Substitutions in a nanobody against a Pseudomonas monooxygenase

The target is an antibiotic biosynthesis monooxygenase from Pseudomonas: MTIEQHLSCRARPGHEVATGTLLRRLAQVTRRAPGCLGCHLQAPSEATGAWRLTGLWISPEALWAASERPSPWLDELLREHCMTLRASTATLSRDARPAA

The starting nanobody, numbered sequentially along its chain, is: DVQLVESGGGLVQPGGSLRLSCAASGRADRIGATGWFRQAPGKAREFVVAIFRSRDGEDAVSLEGRFTISRDNAKNTVYLQINSLRPEDTAVYYCASSTDSAFLFGFGERKYQYWGQGTLVTVSS

Folding the sequences together gives this model.
Amino acid sequence: MTIEQHLSCRARPGHEVATGTLLRRLAQVTRRAPGCLGCHLQAPSEATGAWRLTGLWISPEALWAASERPSPWLDELLREHCMTLRASTATLSRDARPAA
Amino acid sequence: DVQLVESGGGLVQPGGSLRLSCAASGRADRIGATGWFRQAPGKAREFVVAIFRSRDGEDAVSLEGRFTISRDNAKNTVYLQINSLRPEDTAVYYCASSTDSAFLFGFGERKYQYWGQGTLVTVSS
């Protein structure tokens, strides 16, 4: 069962470029993780004010295994550059491939 | 040395809303991440959403689909607002906290050291 991960990050004022740099590196590492089907990084819009990273994973177990790895970019992001960081998931319950 | 207490569960109609609270006490100053998990009857416990403490501990509100998570640092309380409730949202909801804010994405249950006892949310017509 595929699962989407979502990461939402609001940068501190003046830290937008640094935040983007770290999140692009995080996205690159995430794309290479076992079981990752894709990872997209979306820059803040006027409406959101937040960076959005969306990963697609072959299974919840694959996402969980990746989440156990250390992430020095995430630690730097939290410590130095972001006001908020949030994580969530959404199950893709209507896959295009039912048993037919 | 951190205690978590969930509250706010109950019986609600489909389409309704509910706000859950996770009050932290003890060494709550050491919390780097707070997550919400849920376990439906007969199912494995699943991750819902997490919020990570920033350096300055700001209050924050985020919308993640039907779930909004926020933190009140003065009260050491994290809130989960659940909107547009559906019968499949019926579950025991647990809050969990970790003193490690550096783990990737916050999804791994094993990274959370402290757990509440859970609060039951029942969505039925």

All structures and effects on binding described here are a model's predictions, not measurements.

The first candidate changes binder Arg55 to Gly in CDR2 and Gly108 to Asn in CDR3. Arg55 forms a salt bridge with target Glu80, and the Gly108 backbone hydrogen-bonds to target Ser67. The calculation disfavors the pair. No reliable pose emerges, so neither substitution can be singled out, and the starting design remains the current lead.

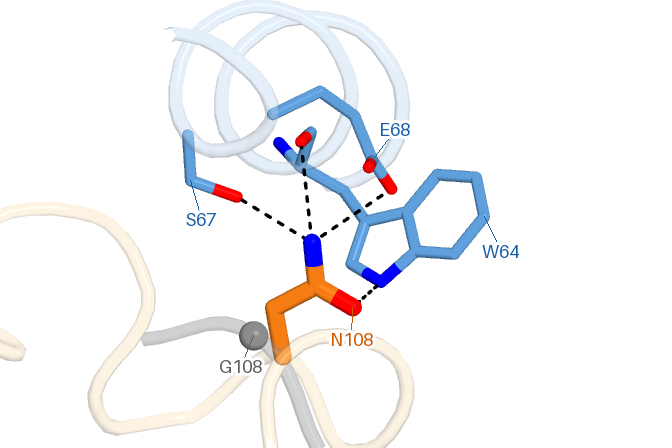
Gly108 to Asn beside target Trp64, Ser67 and Glu68, with the old side chain gray, the new one orange and target residues blue. These views use one predicted model apiece and draw its polar contacts as dashes; the discussion ignores those that don't recur across predictions.

Next, CDR3 Phe103, which only grazes target Ser67 and Leu74, becomes Leu. Predicted binding is reduced. The model cannot place this binder with confidence, which the ring's faint contacts do not explain.

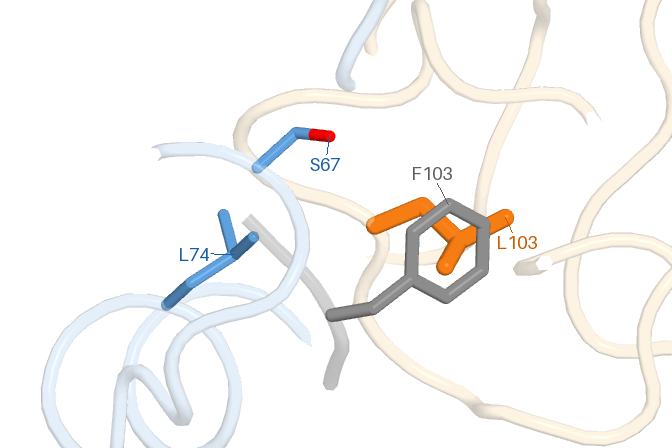
Phe103 to Leu, overlaid on the earlier pose, near target Ser67 and Leu74.

Another candidate combines Arg53 to Ser, Phe107 to Tyr and Gly108 to Asn. In CDR2, Arg53 hardly reaches target Leu78. In CDR3, Phe107 lies against target Gln5, Leu63 and residues 87 to 89, while Gly108 bonds to target Ser67. The modelled interface improves, and all three substitutions enter the current lead. Tyr107 meets target Ile3, Pro60, Leu63, Trp64 and Thr89, and Asn108 hydrogen-bonds to target Trp64 and Glu68. A better grip on this helix may outweigh the loss of binder Arg55's salt bridge, though the credit cannot be divided.

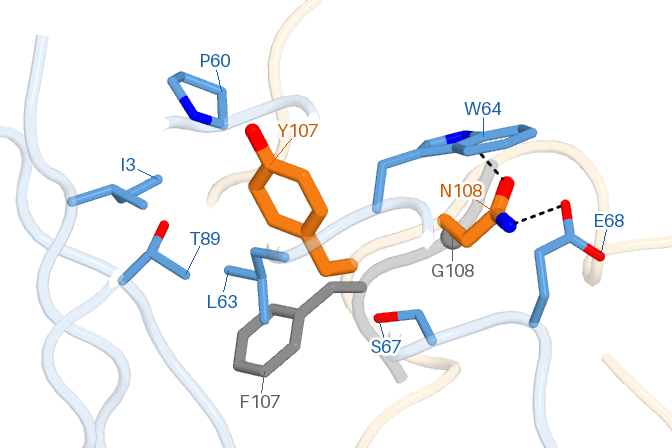
Phe107 to Tyr and Gly108 to Asn among target Ile3, Pro60, Leu63, Trp64, Glu68 and Thr89.

On this background, Ser54 changes to Arg and Leu104 to Val. Both old residues make only glancing contacts, Ser54 with target Met83 and Thr84, and Leu104 with target Thr30, Ala66, Ser67 and Leu74. The calculation strongly favors this candidate, making it the current lead. In a shifted pose, Arg54 rests against target Arg12, Cys82 and Met83, hydrogen-bonds to the backbone of target Arg79, and pairs its own backbone with that of Met83. Val104 nestles among target Leu7, Leu74 and Leu85. Together these contacts apparently outweigh any repulsion from the positive Arg12.

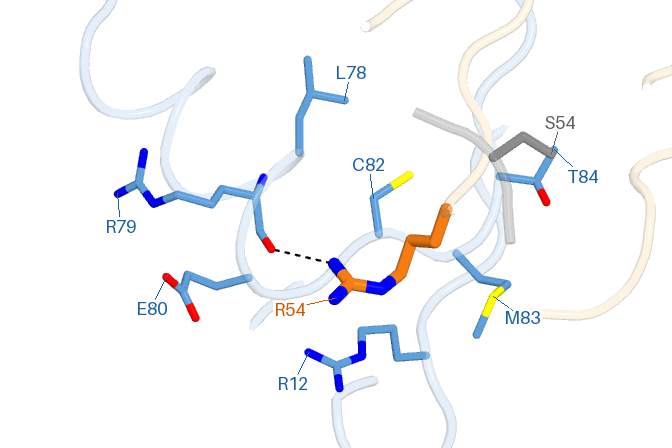
Ser54 to Arg near target Arg12, Arg79, Cys82 and Met83.

The following candidate changes Ile51 to Lys and Asn108 to Ile. Ile51 leans on target Thr84, and Asn108 hydrogen-bonds to target Trp64, Ser67 and Glu68. Predicted binding falls sharply, with no dependable pose. Isoleucine cannot make the amide's hydrogen bonds, and lysine adds charge at a packing position, so either could be responsible.

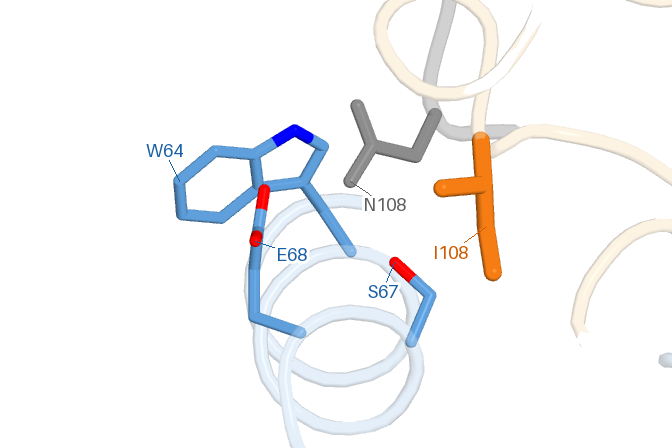
Asn108 to Ile, overlaid on the earlier pose, beside target Trp64, Ser67 and Glu68.

CDR3 Phe105, which lies against target Leu63, Ala66 and Ser67, is now replaced by Asn. The modelled interface deteriorates greatly. Asn105 keeps only the Ser67 contact, and as the pose moves, binder Arg54 leaves target Arg12 and Cys82. A small polar amide is probably a poor substitute for a ring on this largely nonpolar surface.

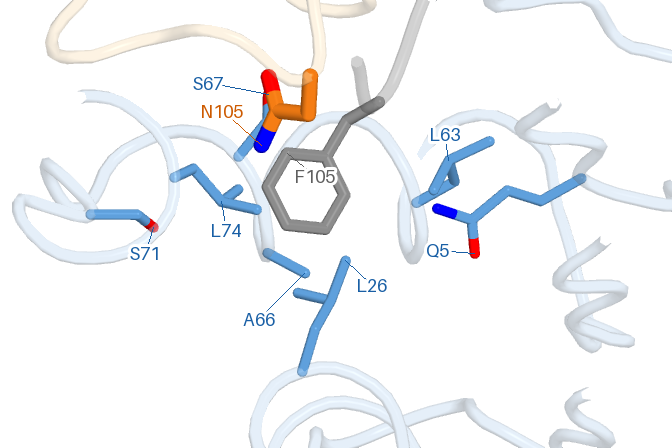
Phe105 to Asn near target Leu63, Ala66 and Ser67.

In CDR2, a candidate pairs Ser53 to Thr with Arg54 to Asn. Ser53 brushes target Met83 and Thr84, while Arg54 spans target Arg12, Arg79, Cys82 and Met83. The pair is strongly disfavored by the calculation. Thr53 finds no stable contact and Asn54 only skims Met83. Asparagine may be too short to replace arginine, although the threonine could also contribute.

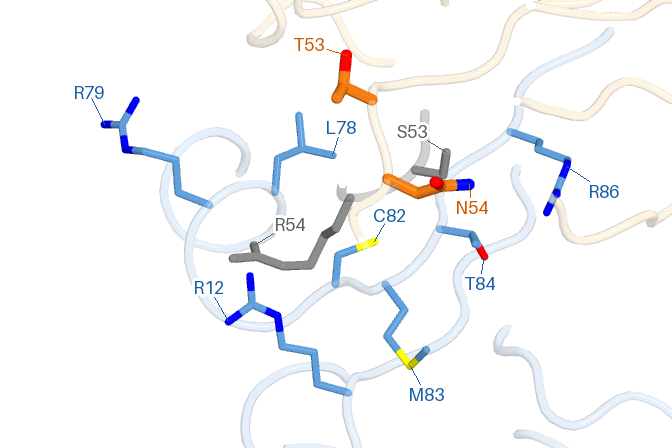
Ser53 to Thr and Arg54 to Asn near target Arg12, Arg79, Cys82, Met83 and Thr84.

The next candidate carries Phe52 to Val, Phe105 to Asn and Lys111 to Tyr. Phe52 in CDR2 covers target Leu78 and Cys82 and makes a backbone hydrogen bond with target Leu85. Phe105 sits on target Leu63, Ala66 and Ser67, and Lys111 in CDR3 forms a salt bridge with target Glu68. Predicted binding is much reduced. Val52 contacts just Leu85, Asn105 just Ser67, and Tyr111 nothing consistently. Asn105 is already costly alone, so this says little about the other two.

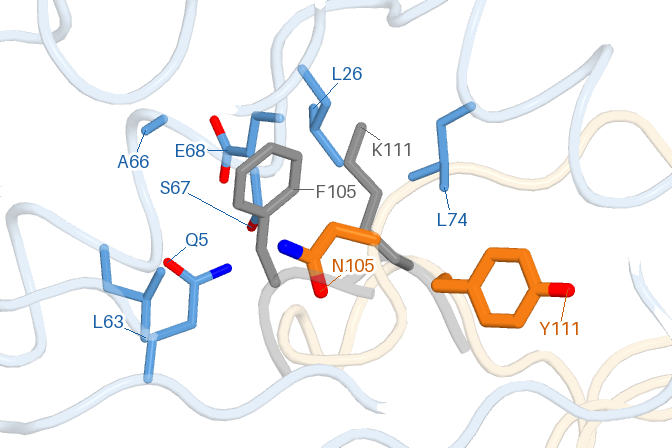
Phe105 to Asn and Lys111 to Tyr near target Leu63, Ala66, Ser67 and Glu68.

Phe52 to His, Gly57 to Asp and Phe105 to Val come next. The rings occupy the target patches just described, and Gly57 in CDR2 scarcely touches target Met83. The modelled interface becomes far poorer. His52 retains target Leu78 and the backbone bond but loses Cys82, Val105 reaches only target Leu7, and Asp57 has no lasting partner. Binder Arg54 also releases target Cys82 and Met83. Reduced nonpolar coverage is a plausible cause.

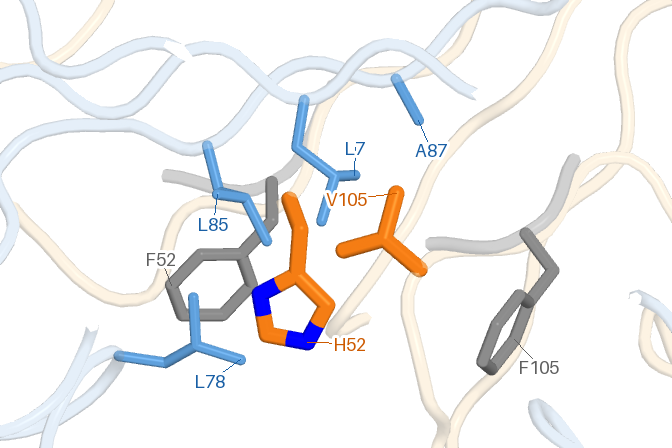
Phe52 to His and Phe105 to Val near target Leu7, Leu78, Leu85 and Ala87, with the old binder overlaid on the new pose.

Ser53, at the edge of target Met83 and Thr84, is then changed to Leu alone. The calculation disfavors this by a wide margin. Leu53 makes no steady contact, the pose shifts, and binder Arg54 loses its bond to target Arg79. The extra bulk may disturb how CDR2 presents its neighboring residues.

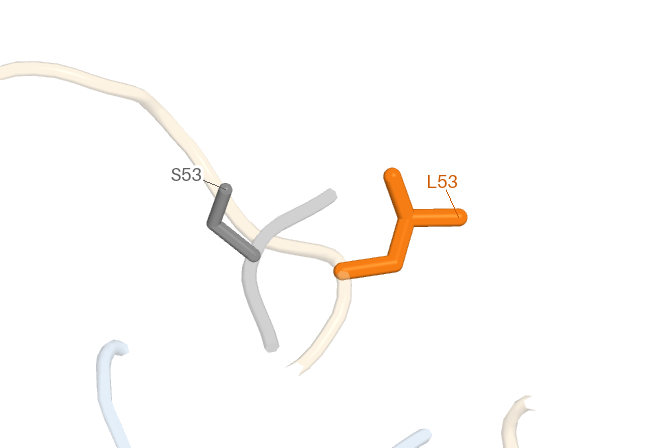
Ser53 to Leu, with the old binder overlaid on the new pose and no target residue close enough to draw.

Another candidate changes Phe103 to Asn. In the current lead, this ring rests on target Leu78 and Leu85. Predicted binding is improved, and Asn103 is carried forward. It has no steady contact itself, but the binder repositions so that Val104 and Phe105 cover those leucines. Binder Asp59 gains a hydrogen bond to target Thr84 and a salt bridge with target Arg86. Removing the ring seems to let other residues fit better.

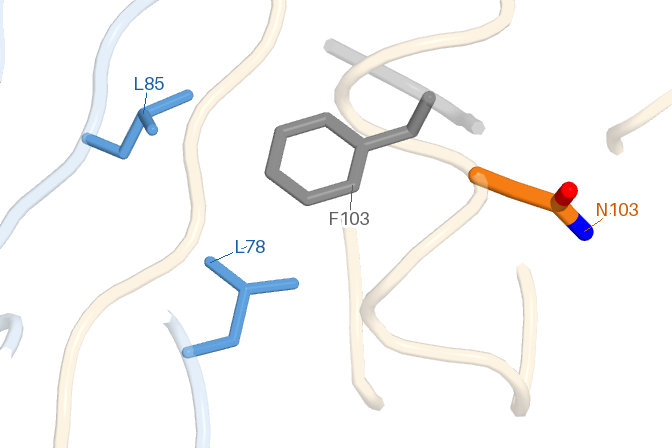
Phe103 to Asn near target Leu78 and Leu85.

Ser53, now lying against target Thr84, is returned to Arg. The modelled interface deteriorates markedly. Arg53 finds no regular partner, and in the altered pose binder Ile51 loses target Thr84 and Arg86. As with leucine, a larger side chain here appears to unsettle the loop.

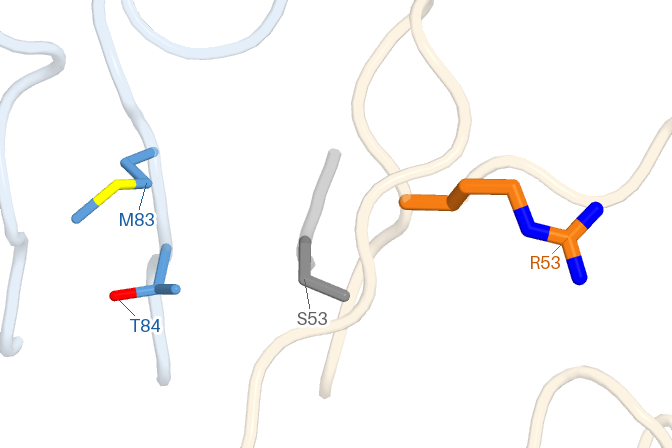
Ser53 to Arg near target Met83 and Thr84.

A further candidate changes only Phe52 to Leu. The ring now spans target Leu78, Cys82 and Leu85, with its backbone bonded to Leu85. Predicted binding drops steeply. Leu52 still touches Leu85, but the other contacts and the backbone bond disappear as the pose moves. Hydrophobicity alone seems insufficient, and the site probably needs phenylalanine's broad shape.

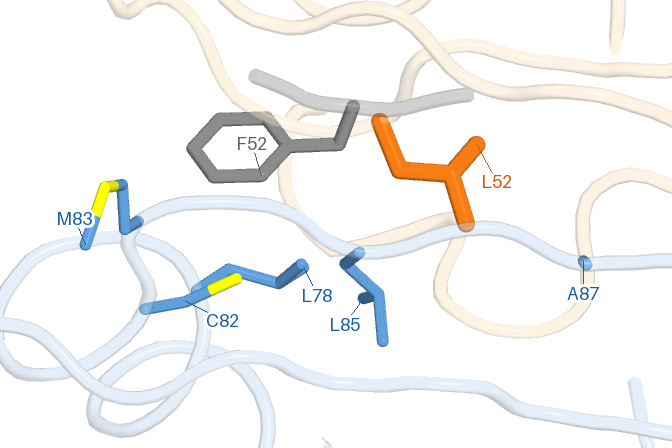
Phe52 to Leu near target Leu78, Cys82 and Leu85.

Phe52 to Val is then combined with Arg54 to Pro and Lys111 to Arg. Phe52 and Arg54 together hold the target from Leu78 to Leu85, and Lys111 pairs with target Glu68. The calculation strongly disfavors the combination. Arg111 preserves the salt bridge, but the side chains of Val52 and Pro54 touch only target Leu85 and Met83, respectively. Proline also lacks a backbone hydrogen to donate, so the CDR2 substitutions are the likelier cause.

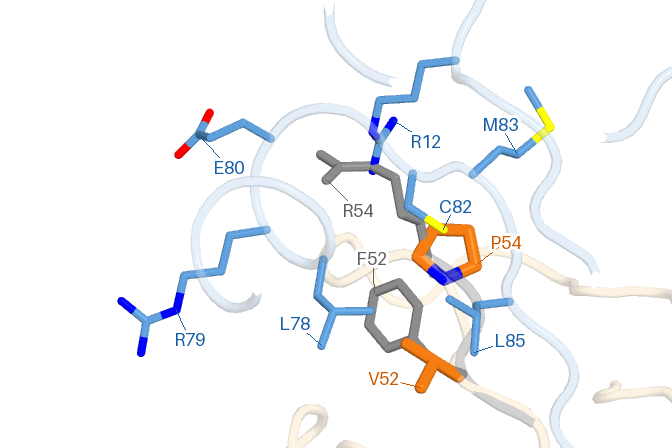
Phe52 to Val and Arg54 to Pro near target Arg12, Leu78, Arg79, Cys82, Met83 and Leu85.

In CDR3, the next candidate changes Tyr107 to Met and Asn108 to Trp. Tyr107 hydrogen-bonds to target Gln5 and, through its backbone, to Trp64, while lying against target Leu63, Ala87 and Thr89. Asn108 rests on target Trp64. The modelled interface is much worse. Trp108 adds no new partner and Met107 merely brushes Thr89, suggesting that a flexible chain cannot replace tyrosine's ring and hydroxyl.

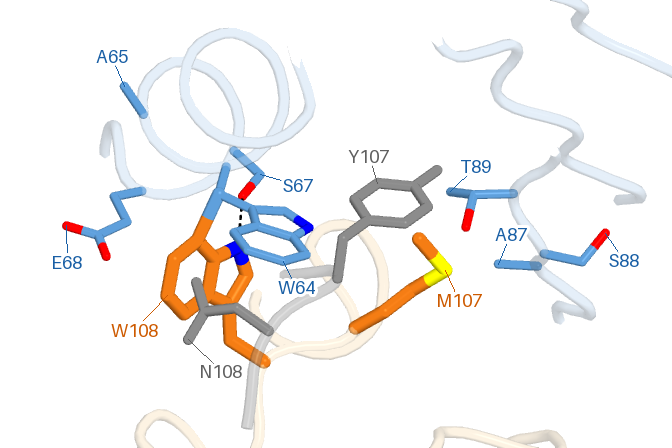
Tyr107 to Met and Asn108 to Trp near target Trp64, Ala87 and Thr89.

Another CDR3 candidate brings together Phe105 to Met, Tyr107 to Arg and Arg110 to Gln. Phe105 now sits among target Leu7, Leu74, Leu78 and Leu85, Tyr107 occupies its site by target Gln5, and Arg110 has no steady contact. Predicted binding is reduced. Met105 keeps those leucines except Leu78, Arg107 touches only target Leu63, and Gln110 stays unengaged. Methionine may partly stand in for the ring, but no candidate tests it alone.

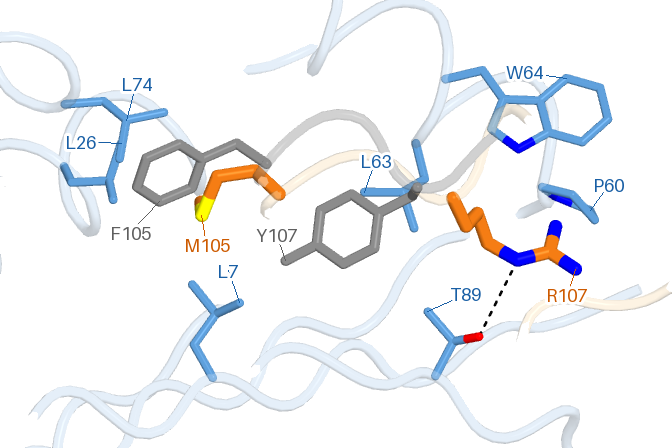
Phe105 to Met and Tyr107 to Arg near target Leu7, Leu63 and Leu74.

Back in CDR2, Ala50 becomes Ile and Ser53 becomes Tyr. Ala50 pairs its backbone with target Ala87, and Ser53 touches target Thr84. The calculation weighs heavily against this candidate and yields no trustworthy pose. Crowding beside the target strand is possible, and would fit the other enlargements at position 53.

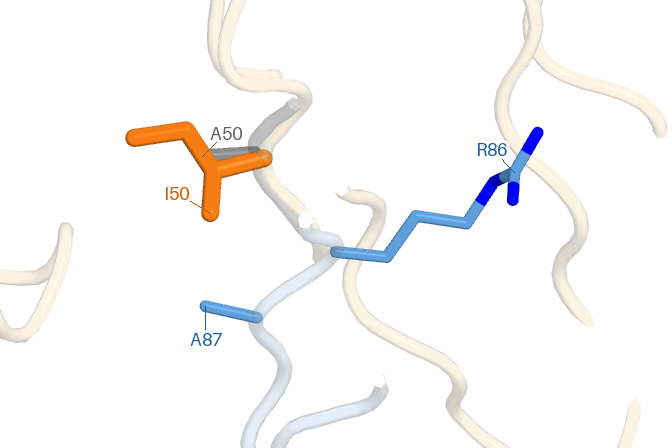
Ala50 to Ile, overlaid on the earlier pose, beside target Arg86 and Ala87.

Ile51 to Leu, Tyr107 to Trp and Arg110 to Tyr follow. Ile51 contacts target Thr84 and Arg86, Tyr107 bonds to target Gln5 and Trp64, and Arg110 has no regular partner. Predicted binding is greatly reduced. Leu51 only grazes target Leu85, and Tyr110 remains unengaged. Trp107 lies against target Leu63, Trp64 and Thr89 without tyrosine's hydrogen bonds, and binder Asp59 loses its salt bridge. Even conservative substitutions may spoil a close fit.

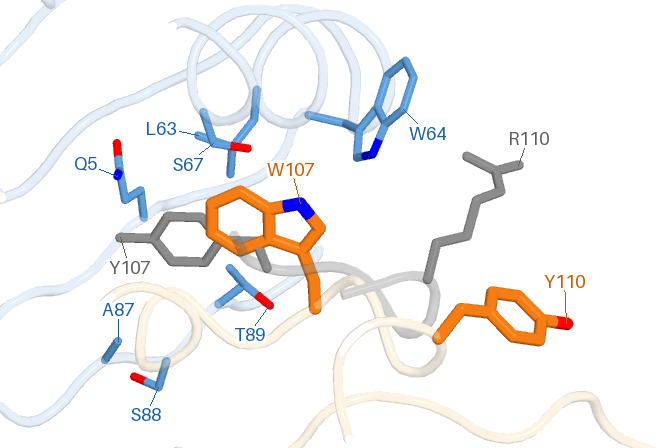
Tyr107 to Trp and Arg110 to Tyr near target Gln5, Leu63, Trp64 and Thr89.

A candidate then changes Arg54 to Phe and Asn108 to Phe. Arg54 reaches target Arg12, Arg79, Cys82 and Met83, and Asn108 touches target Trp64. The modelled interface deteriorates severely. Phe108 meets target Leu63 and Trp64, but Phe54 contacts only target Leu78, which binder Phe52 loses in the shifted pose. The added nonpolar surface probably cannot make up for arginine's lost hydrogen bonds.

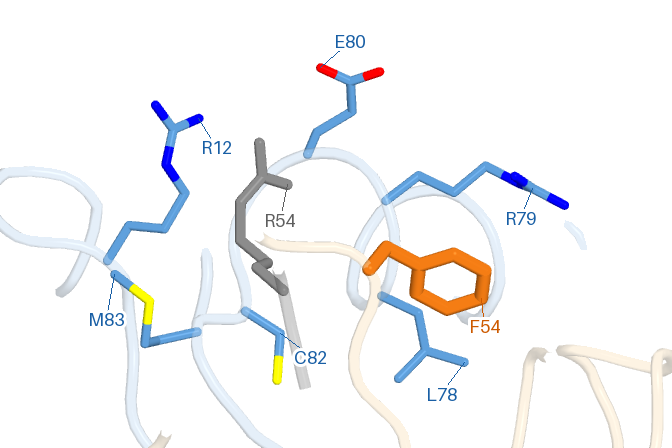
Arg54 to Phe near target Arg12, Leu78, Arg79, Cys82 and Met83.

The best design carries Arg53 to Ser, Ser54 to Arg, Phe103 to Asn, Leu104 to Val, Phe107 to Tyr and Gly108 to Asn. Its interface is modelled with confidence, and its predicted binding is greatly improved over the start.

Its sequence is: DVQLVESGGGLVQPGGSLRLSCAASGRADRIGATGWFRQAPGKAREFVVAIFSRRDGEDAVSLEGRFTISRDNAKNTVYLQINSLRPEDTAVYYCASSTDSANVFGYNERKYQYWGQGTLVTVSS

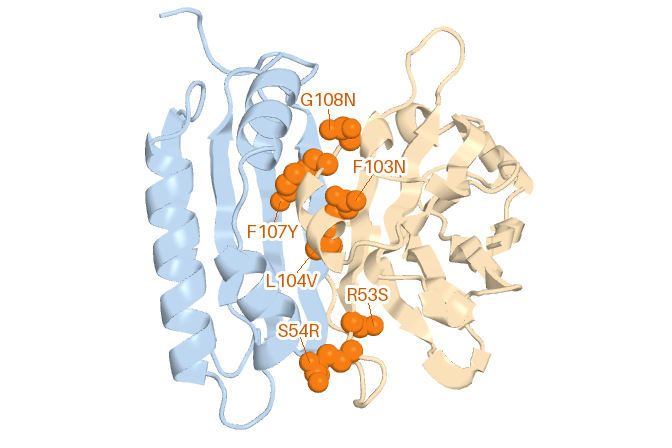
The final complex, with the target pale blue, the binder pale orange and side chains that differ from the start as orange spheres.

The predictions favor a binder whose CDR2 runs along the target strand from Met83 to Ala87, making backbone hydrogen bonds through Ala50, Phe52 and Arg54. Single substitutions support phenylalanine at binder position 52 and a small serine at 53. Combined substitutions suggest keeping Ile51 and a long hydrogen-bond donor, arginine, at 54. Binder Asp59, Glu64 and Lys111 supply opposite charges for target Arg86, Arg52 and Glu68, respectively.

In CDR3, the predictions favor nonpolar Val104 and Phe105 against the target's leucine cluster, Tyr107 between target Gln5, Leu63 and Thr89, and Asn108 beside target Trp64, although the evidence at 104, 107 and 108 comes only from combinations. Asn103 is preferred to phenylalanine in this setting despite making no steady contact. The calculation argues against enlarging binder position 53, shrinking 52, putting a small polar residue at 105, or giving up the hydrogen bonds at 54 and 107 for nonpolar bulk.